# An antibody interface with methionine sulfoxide reductase MsrA

The target was the peptide methionine sulfoxide reductase MsrA from Salinisphaera.

Target sequence: MAVATFAMGCFWKPEMIFRRLGGVEDTAVGYAGGHVPNPTYAQVCAGDTGHAEVVQIRFDPERIAYTDLLDVFWQHHDPTTRDRQGWDIGRQYRSAIFTHDDTQLAEARASLDARQAELNKPVVTDIEPLEAFYRAEDYHQRYLEKTGTVCF

Starting antibody Fv, numbered sequentially along each chain: VH: EVQLVESGGGLVQPGGSLRLSCAASGFEVIEYDMNWVRQAPGKGLEWVSYIRAPSKITYYADSVKGRFTISRDNAKNSLYLQMNSLRAEDTAVYYCARESHVMLGLRIHFIIYYWGQGTLVTVSS VL: DIVMTQSPLSLPVTPGEPASISCRSSQSLLDAEGDNLLDWYLQKPGQSPQLLIYLASNRVSGVPDRFSGSGSGTDFTLKISRVEAEDVGVYYCMQSEDGYTFGQGTRLEIK

All structures and changes in binding were computational predictions, and none was confirmed by measurement.

## The target's Trp87 loop and C-terminal segment

The first variant changed VH tyrosine 32 to tryptophan and VH arginine 52 to glutamate. Tyr32 had packed against the target's Thr147 and hydrogen-bonded to its backbone, while Arg52 had touched Cys10 and formed a salt bridge with Asp88. The predicted result was a large loss of binding relative to the starting design, which remained the reference. No reliable complex emerged. Glutamate facing Asp88 could have turned attraction into repulsion, although the bulkier tryptophan may also have contributed.

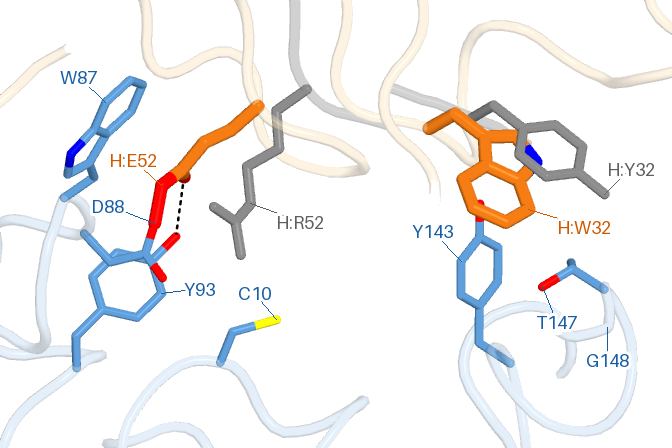
VH arginine 52 to glutamate and tyrosine 32 to tryptophan near the target's Asp88 and Thr147, with old side chains gray, new ones orange and target residues blue. The close-ups each come from a single predicted structure, whose polar contacts are dashed; the text goes by what most predictions agree on, which may be fewer bonds.

VL glycine 99, which only grazed the target's Trp87, was changed to leucine. Predicted affinity improved, and this variant became the reference. Leu99 packed against Trp87, and VH Tyr59 gained packing there and a hydrogen bond to Asp88, although VH Arg52 left Cys10. Leucine probably supplied a nonpolar surface for the indole ring where glycine had offered no side chain.

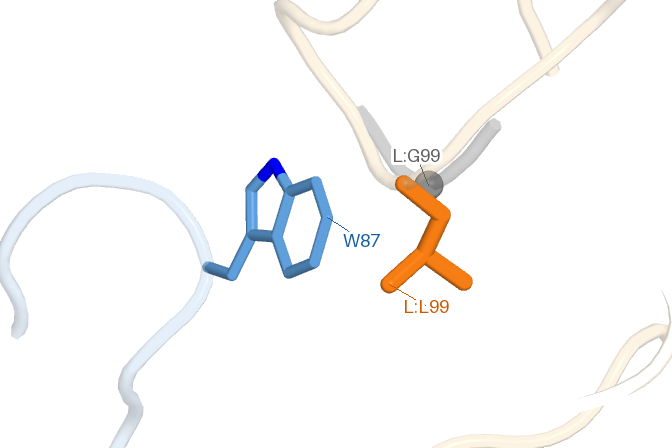
VL glycine 99 to leucine beside the target's Trp87.

VH histidine 101 was changed to aspartate. The histidine had packed against the target's Leu144 and Thr149, hydrogen-bonded to Thr149 and paired backbone to backbone with Val150. With this mutation, modelled affinity fell sharply. The variant could not be placed on the target with confidence, perhaps because a short, charged side chain was costly to bury against leucine.

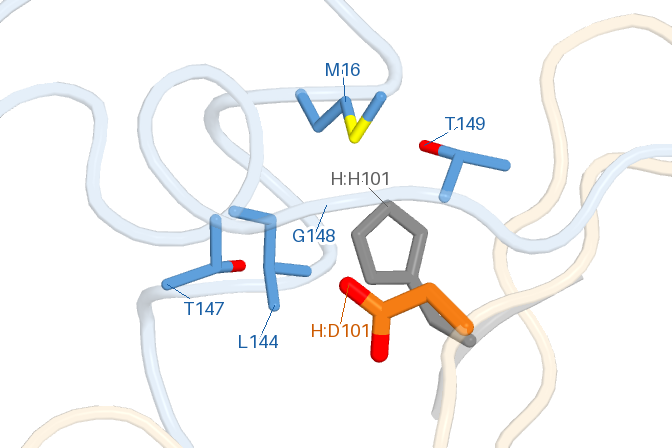
VH histidine 101 to aspartate, overlaid on the earlier pose near the target's Leu144 and Thr149.

## Polar contacts and binder tyrosines

VL glutamate 33, which formed a salt bridge with the target's Lys13 and both packed against and hydrogen-bonded to His76, was changed to serine. Computed affinity was greatly diminished versus the reference. Ser33 made only a hydrogen bond to the backbone of Gln75, and neighboring VL Ala32 lost its contact with His77. A short, neutral side chain apparently could not replace the carboxylate's charge and reach.

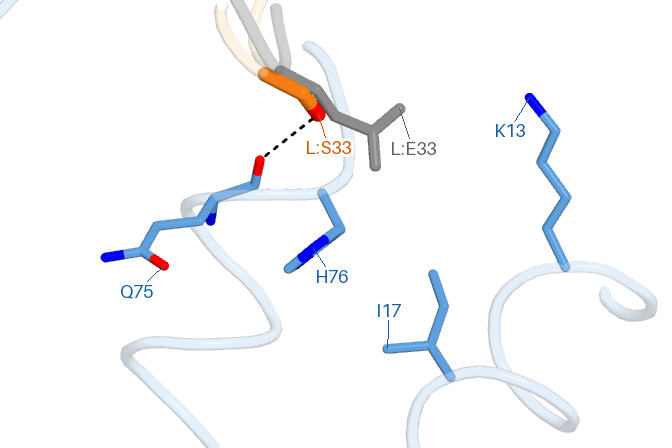
VL glutamate 33 to serine near the target's Lys13, Gln75 and His76.

VH tyrosine 50, another residue resting on the target's Trp87, was changed to isoleucine. With isoleucine in place, predicted binding stayed about level, and the reference was kept. Ile50 still packed against Trp87, though VH Tyr59 lost its recently gained contacts. An aromatic ring seemed unnecessary at position 50.

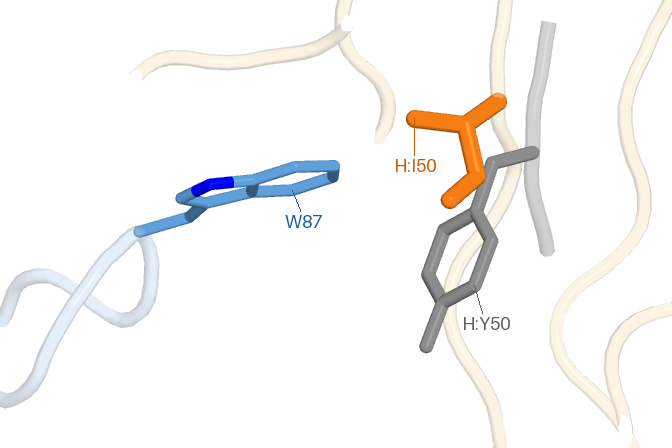
VH tyrosine 50 to isoleucine beside the target's Trp87.

VH tyrosine 32 was next changed to phenylalanine. In the reference it packed against the target's Thr147 and hydrogen-bonded to the backbone of Gly148. The predicted result was near parity, so tyrosine stayed. Phe32 kept the packing without the hydrogen bond, suggesting that the hydroxyl added little.

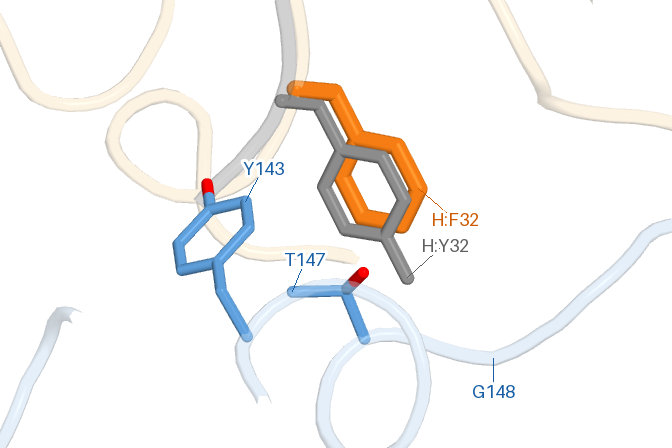
VH tyrosine 32 to phenylalanine near the target's Thr147 and Gly148.

## The target's N-terminal helix

One variant combined VH isoleucine 108 to threonine with VL leucine 99 to tryptophan. Ile108 had packed against the target's Lys13 and Met16, with a backbone hydrogen bond to Lys13, and Leu99 had lain against Trp87. Predicted affinity worsened greatly, and no dependable pose was found. Threonine may have weakened a nonpolar contact, or tryptophan may have crowded Trp87; the pairing left the two effects unresolved.

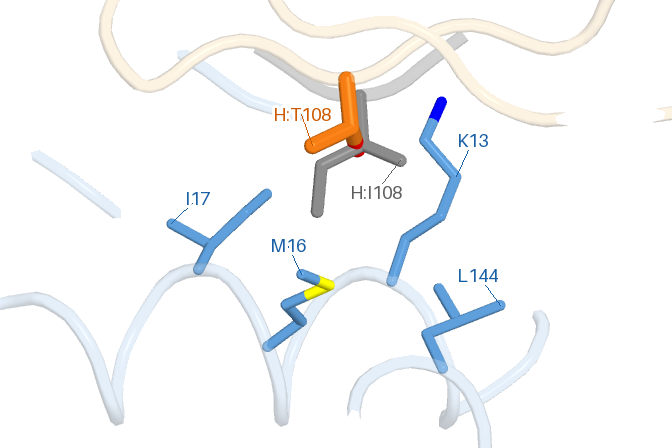
VH isoleucine 108 to threonine, overlaid on the earlier pose near the target's Lys13 and Met16.

VH glycine 105 to asparagine was paired with VL glutamate 33 to alanine. The glycine backbone had hydrogen-bonded to the target's Arg20, while the glutamate had engaged Lys13 and His76. With these mutations, modelled affinity dropped steeply, and the binding geometry was uncertain. The serine variant suggested that removing the carboxylate could have been enough, so the effect of Asn105 remained unknown.

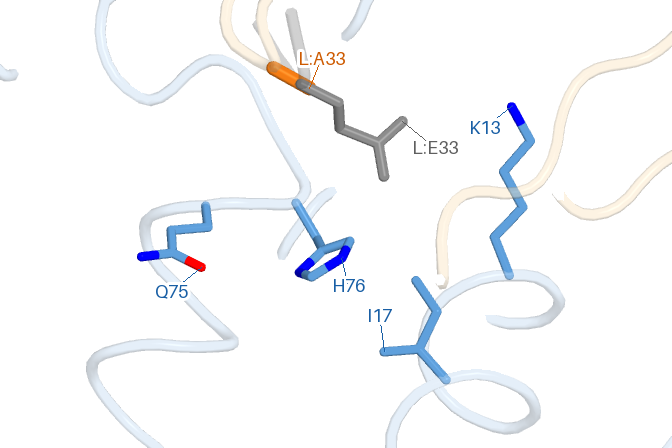
VL glutamate 33 to alanine near the target's Lys13 and His76.

VH aspartate 33, which made no consistent contact with the target, was changed to phenylalanine. Computed affinity was lower than that of the reference. Phe33 did reach the target's Trp12, so the contacts did not explain the loss.

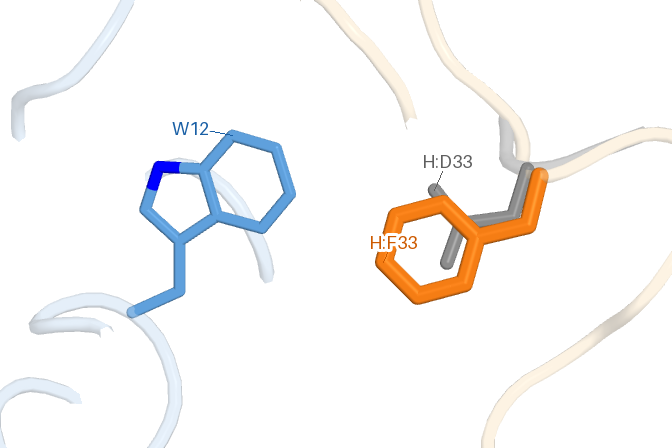
VH aspartate 33 to phenylalanine beside the target's Trp12.

## The Tyr139 helix and neighboring surfaces

VH proline 54 to arginine was combined with VH phenylalanine 110 to tryptophan. Pro54 had touched the target's Trp12, Tyr139 and His140, and Phe110 had packed against Lys13 and Leu144. With both in place, predicted binding rose, and the pair was carried into the new reference. Arg54 exchanged His140 for Tyr143, Trp110 kept both partners, and VH Ala53 gained contact with Trp12, while a few contacts elsewhere lapsed. Arginine's reach along the aromatic rings or tryptophan's broader face could have helped, but neither was tested alone.

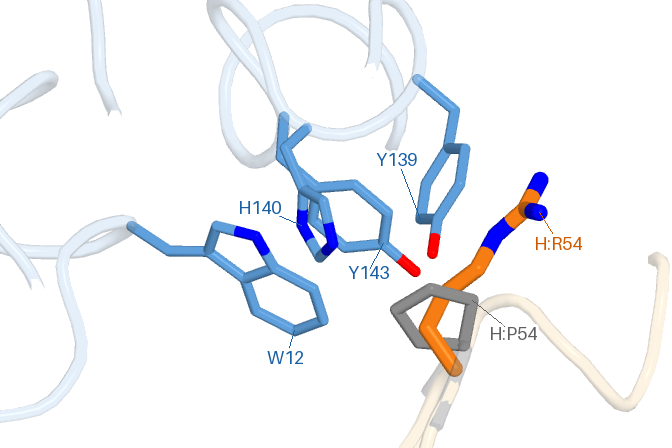
VH proline 54 to arginine among the target's Trp12, Tyr139, His140 and Tyr143.

VH tyrosine 113 to glycine was paired with VL serine 61 to threonine. Both original residues had packed against the target's Phe152, and the tyrosine also against Val150. The predicted result was a loss relative to the reference. Thr61 still touched Phe152, whereas Gly113 had no lasting contact. Removing the ring from this hydrophobic patch was the likelier cause, though it was not isolated.

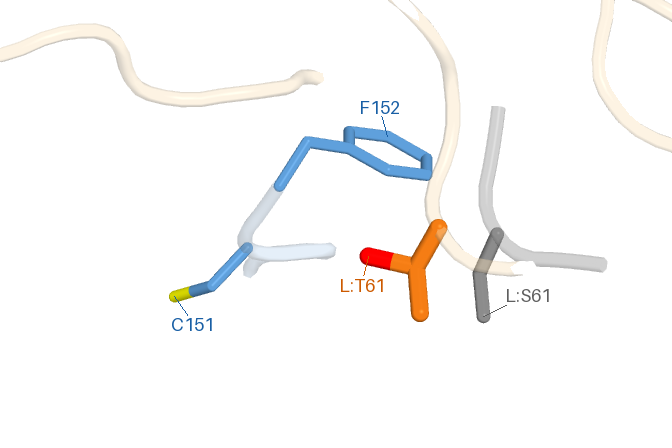
VL serine 61 to threonine near the target's Cys151 and Phe152.

VH tyrosine 50, still packed against the target's Trp87, was changed to leucine. Modelled affinity was roughly maintained, and the reference stood. Leu50 scarcely reached Trp87, which, together with the isoleucine result, suggested that this particular contact contributed little.

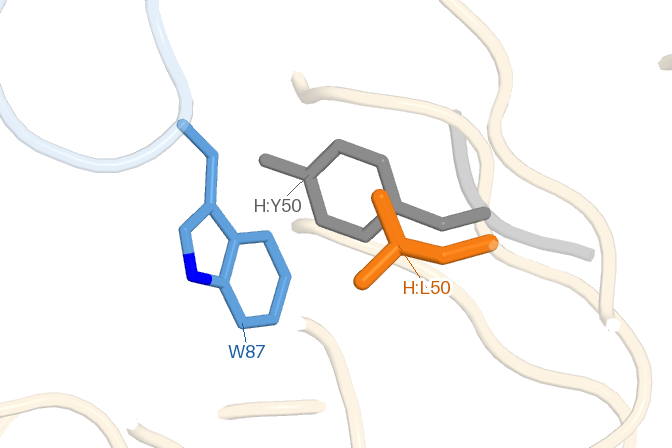
VH tyrosine 50 to leucine beside the target's Trp87.

VH isoleucine 108 was changed to methionine, this time alone. The isoleucine had packed against the target's Lys13, Met16 and Leu144, with a backbone hydrogen bond to Lys13. With methionine, predicted affinity fell steeply. Met108 lost Met16 while keeping the other contacts, and nearby residues rearranged: VH His101 moved onto Met16, and VH Trp110 left Lys13. The site appeared to need isoleucine's compact, branched shape as well as its hydrophobicity.

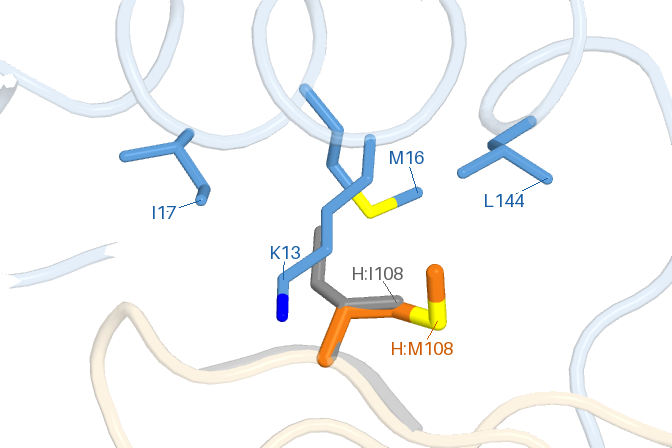
VH isoleucine 108 to methionine among the target's Lys13, Met16 and Leu144.

## The aromatic cluster around Tyr139 and Tyr143

VH arginine 54, which lay against the target's Trp12, Tyr139 and Tyr143, was changed to tyrosine. Computed affinity improved, and this variant became the reference. Tyr54 packed against the two tyrosines, while VH Arg52 took up Trp12, VH Ala53 reached Tyr143 and VH Tyr59 regained its hydrogen bond to Asp88. A rigid ring probably suited this aromatic surface better than a flexible cation and helped seat the surrounding loop.

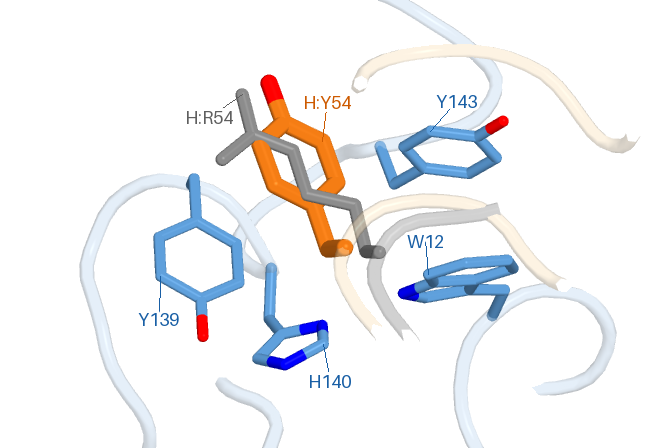
VH arginine 54 to tyrosine among the target's Trp12, Tyr139 and Tyr143.

VH tyrosine 54 to isoleucine was combined with VH histidine 101 to phenylalanine. Tyr54 had contacted the target's Tyr139 and Tyr143, and His101 had packed against Leu144, Gly148 and Thr149, with backbone hydrogen bonds to Thr149 and Val150. With both mutations in place, predicted binding fell. Phe101 preserved all the histidine's contacts. Ile54 added Trp12, Tyr41 and His140, but VH Arg52 lost Trp12 and VH Ala53 lost Tyr143. Touching more residues may have come at the expense of the loop's fit, although either mutation could have been responsible.

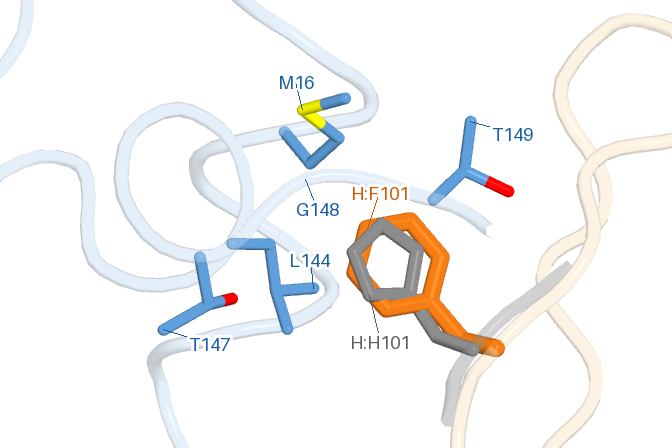
VH histidine 101 to phenylalanine near the target's Leu144, Gly148 and Thr149.

VH tyrosine 54, between the target's Tyr139 and Tyr143, was then changed to tryptophan alone. The predicted result was approximate parity, and tyrosine was retained. Trp54 kept both partners, while distant contacts with Phe152 and Trp87 were lost. The site seemed to accommodate a larger ring without benefiting from it.

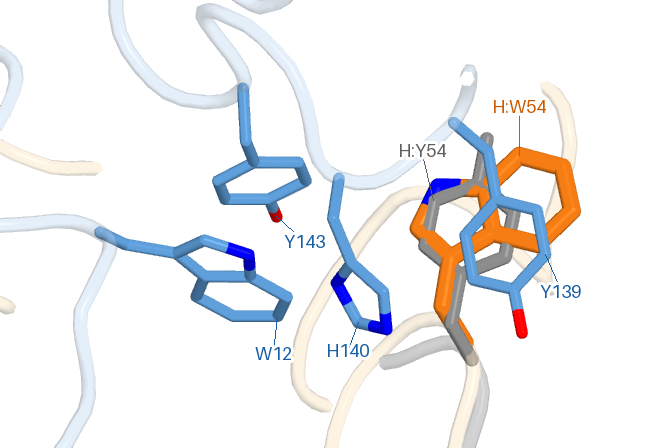
VH tyrosine 54 to tryptophan near the target's Tyr139 and Tyr143.

VH arginine 52 to histidine was paired with VH tyrosine 54 to phenylalanine. Arg52 had packed against the target's Trp12 and formed the salt bridge with Asp88, while Tyr54 had rested on Tyr139 and Tyr143. Modelled affinity worsened. His52 kept Trp12 but lost the salt bridge, and VH Tyr59 also released Asp88. Phe54 added Trp12 and His140 to its partners. The loss of both links to Asp88 was a plausible cause, but the missing hydroxyl at position 54 could not be excluded.

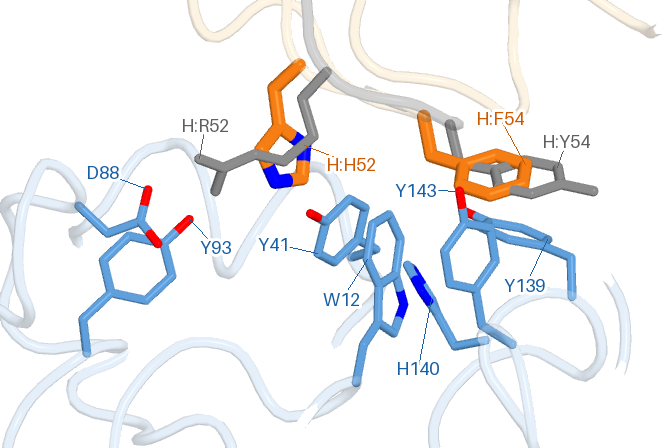
VH arginine 52 to histidine and tyrosine 54 to phenylalanine near the target's Trp12, Asp88, Tyr139 and Tyr143.

## What the target asked of a binder

The best design carried VL glycine 99 to leucine, VH proline 54 to tyrosine and VH phenylalanine 110 to tryptophan. It was predicted to bind far better than the starting design, with a confidently modelled interface.

Final sequence: VH: EVQLVESGGGLVQPGGSLRLSCAASGFEVIEYDMNWVRQAPGKGLEWVSYIRAYSKITYYADSVKGRFTISRDNAKNSLYLQMNSLRAEDTAVYYCARESHVMLGLRIHWIIYYWGQGTLVTVSS VL: DIVMTQSPLSLPVTPGEPASISCRSSQSLLDAEGDNLLDWYLQKPGQSPQLLIYLASNRVSGVPDRFSGSGSGTDFTLKISRVEAEDVGVYYCMQSEDLYTFGQGTRLEIK

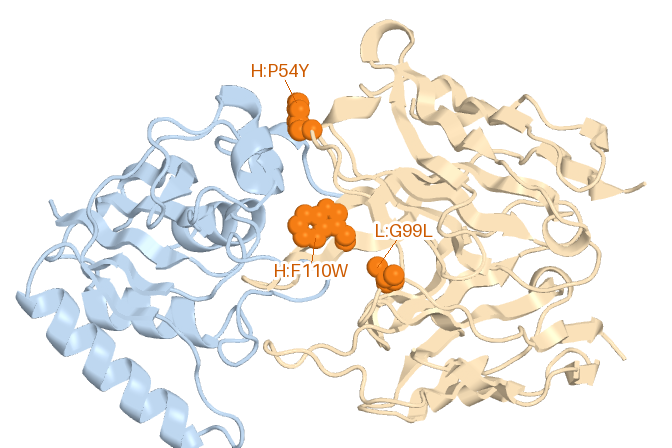
The whole final complex, with the target pale blue, the binder pale orange and side chains differing from the start as orange spheres.

The predictions favored close nonpolar packing supported by specific charge pairs. The clearest preferences were for leucine at VL 99 against the target's Trp87, tyrosine or tryptophan at VH 54 against Tyr139 and Tyr143, isoleucine at VH 108 against Lys13, Met16 and Leu144, and glutamate at VL 33 facing Lys13 and His76. VH His101 beside Leu144 was also best retained. Paired mutations gave weaker support for VH Arg52 opposite Asp88, VH Trp110 against Lys13 and Leu144, and VH Tyr113 over Val150 and Phe152. VH 50 tolerated aliphatic replacements, and VH 32 did not need its hydroxyl.

The predictions disfavored removing either salt bridge, placing aspartate at VH 101, reshaping VH Ile108 or putting phenylalanine at VH 33. An added contact was not by itself a sign of stronger predicted binding.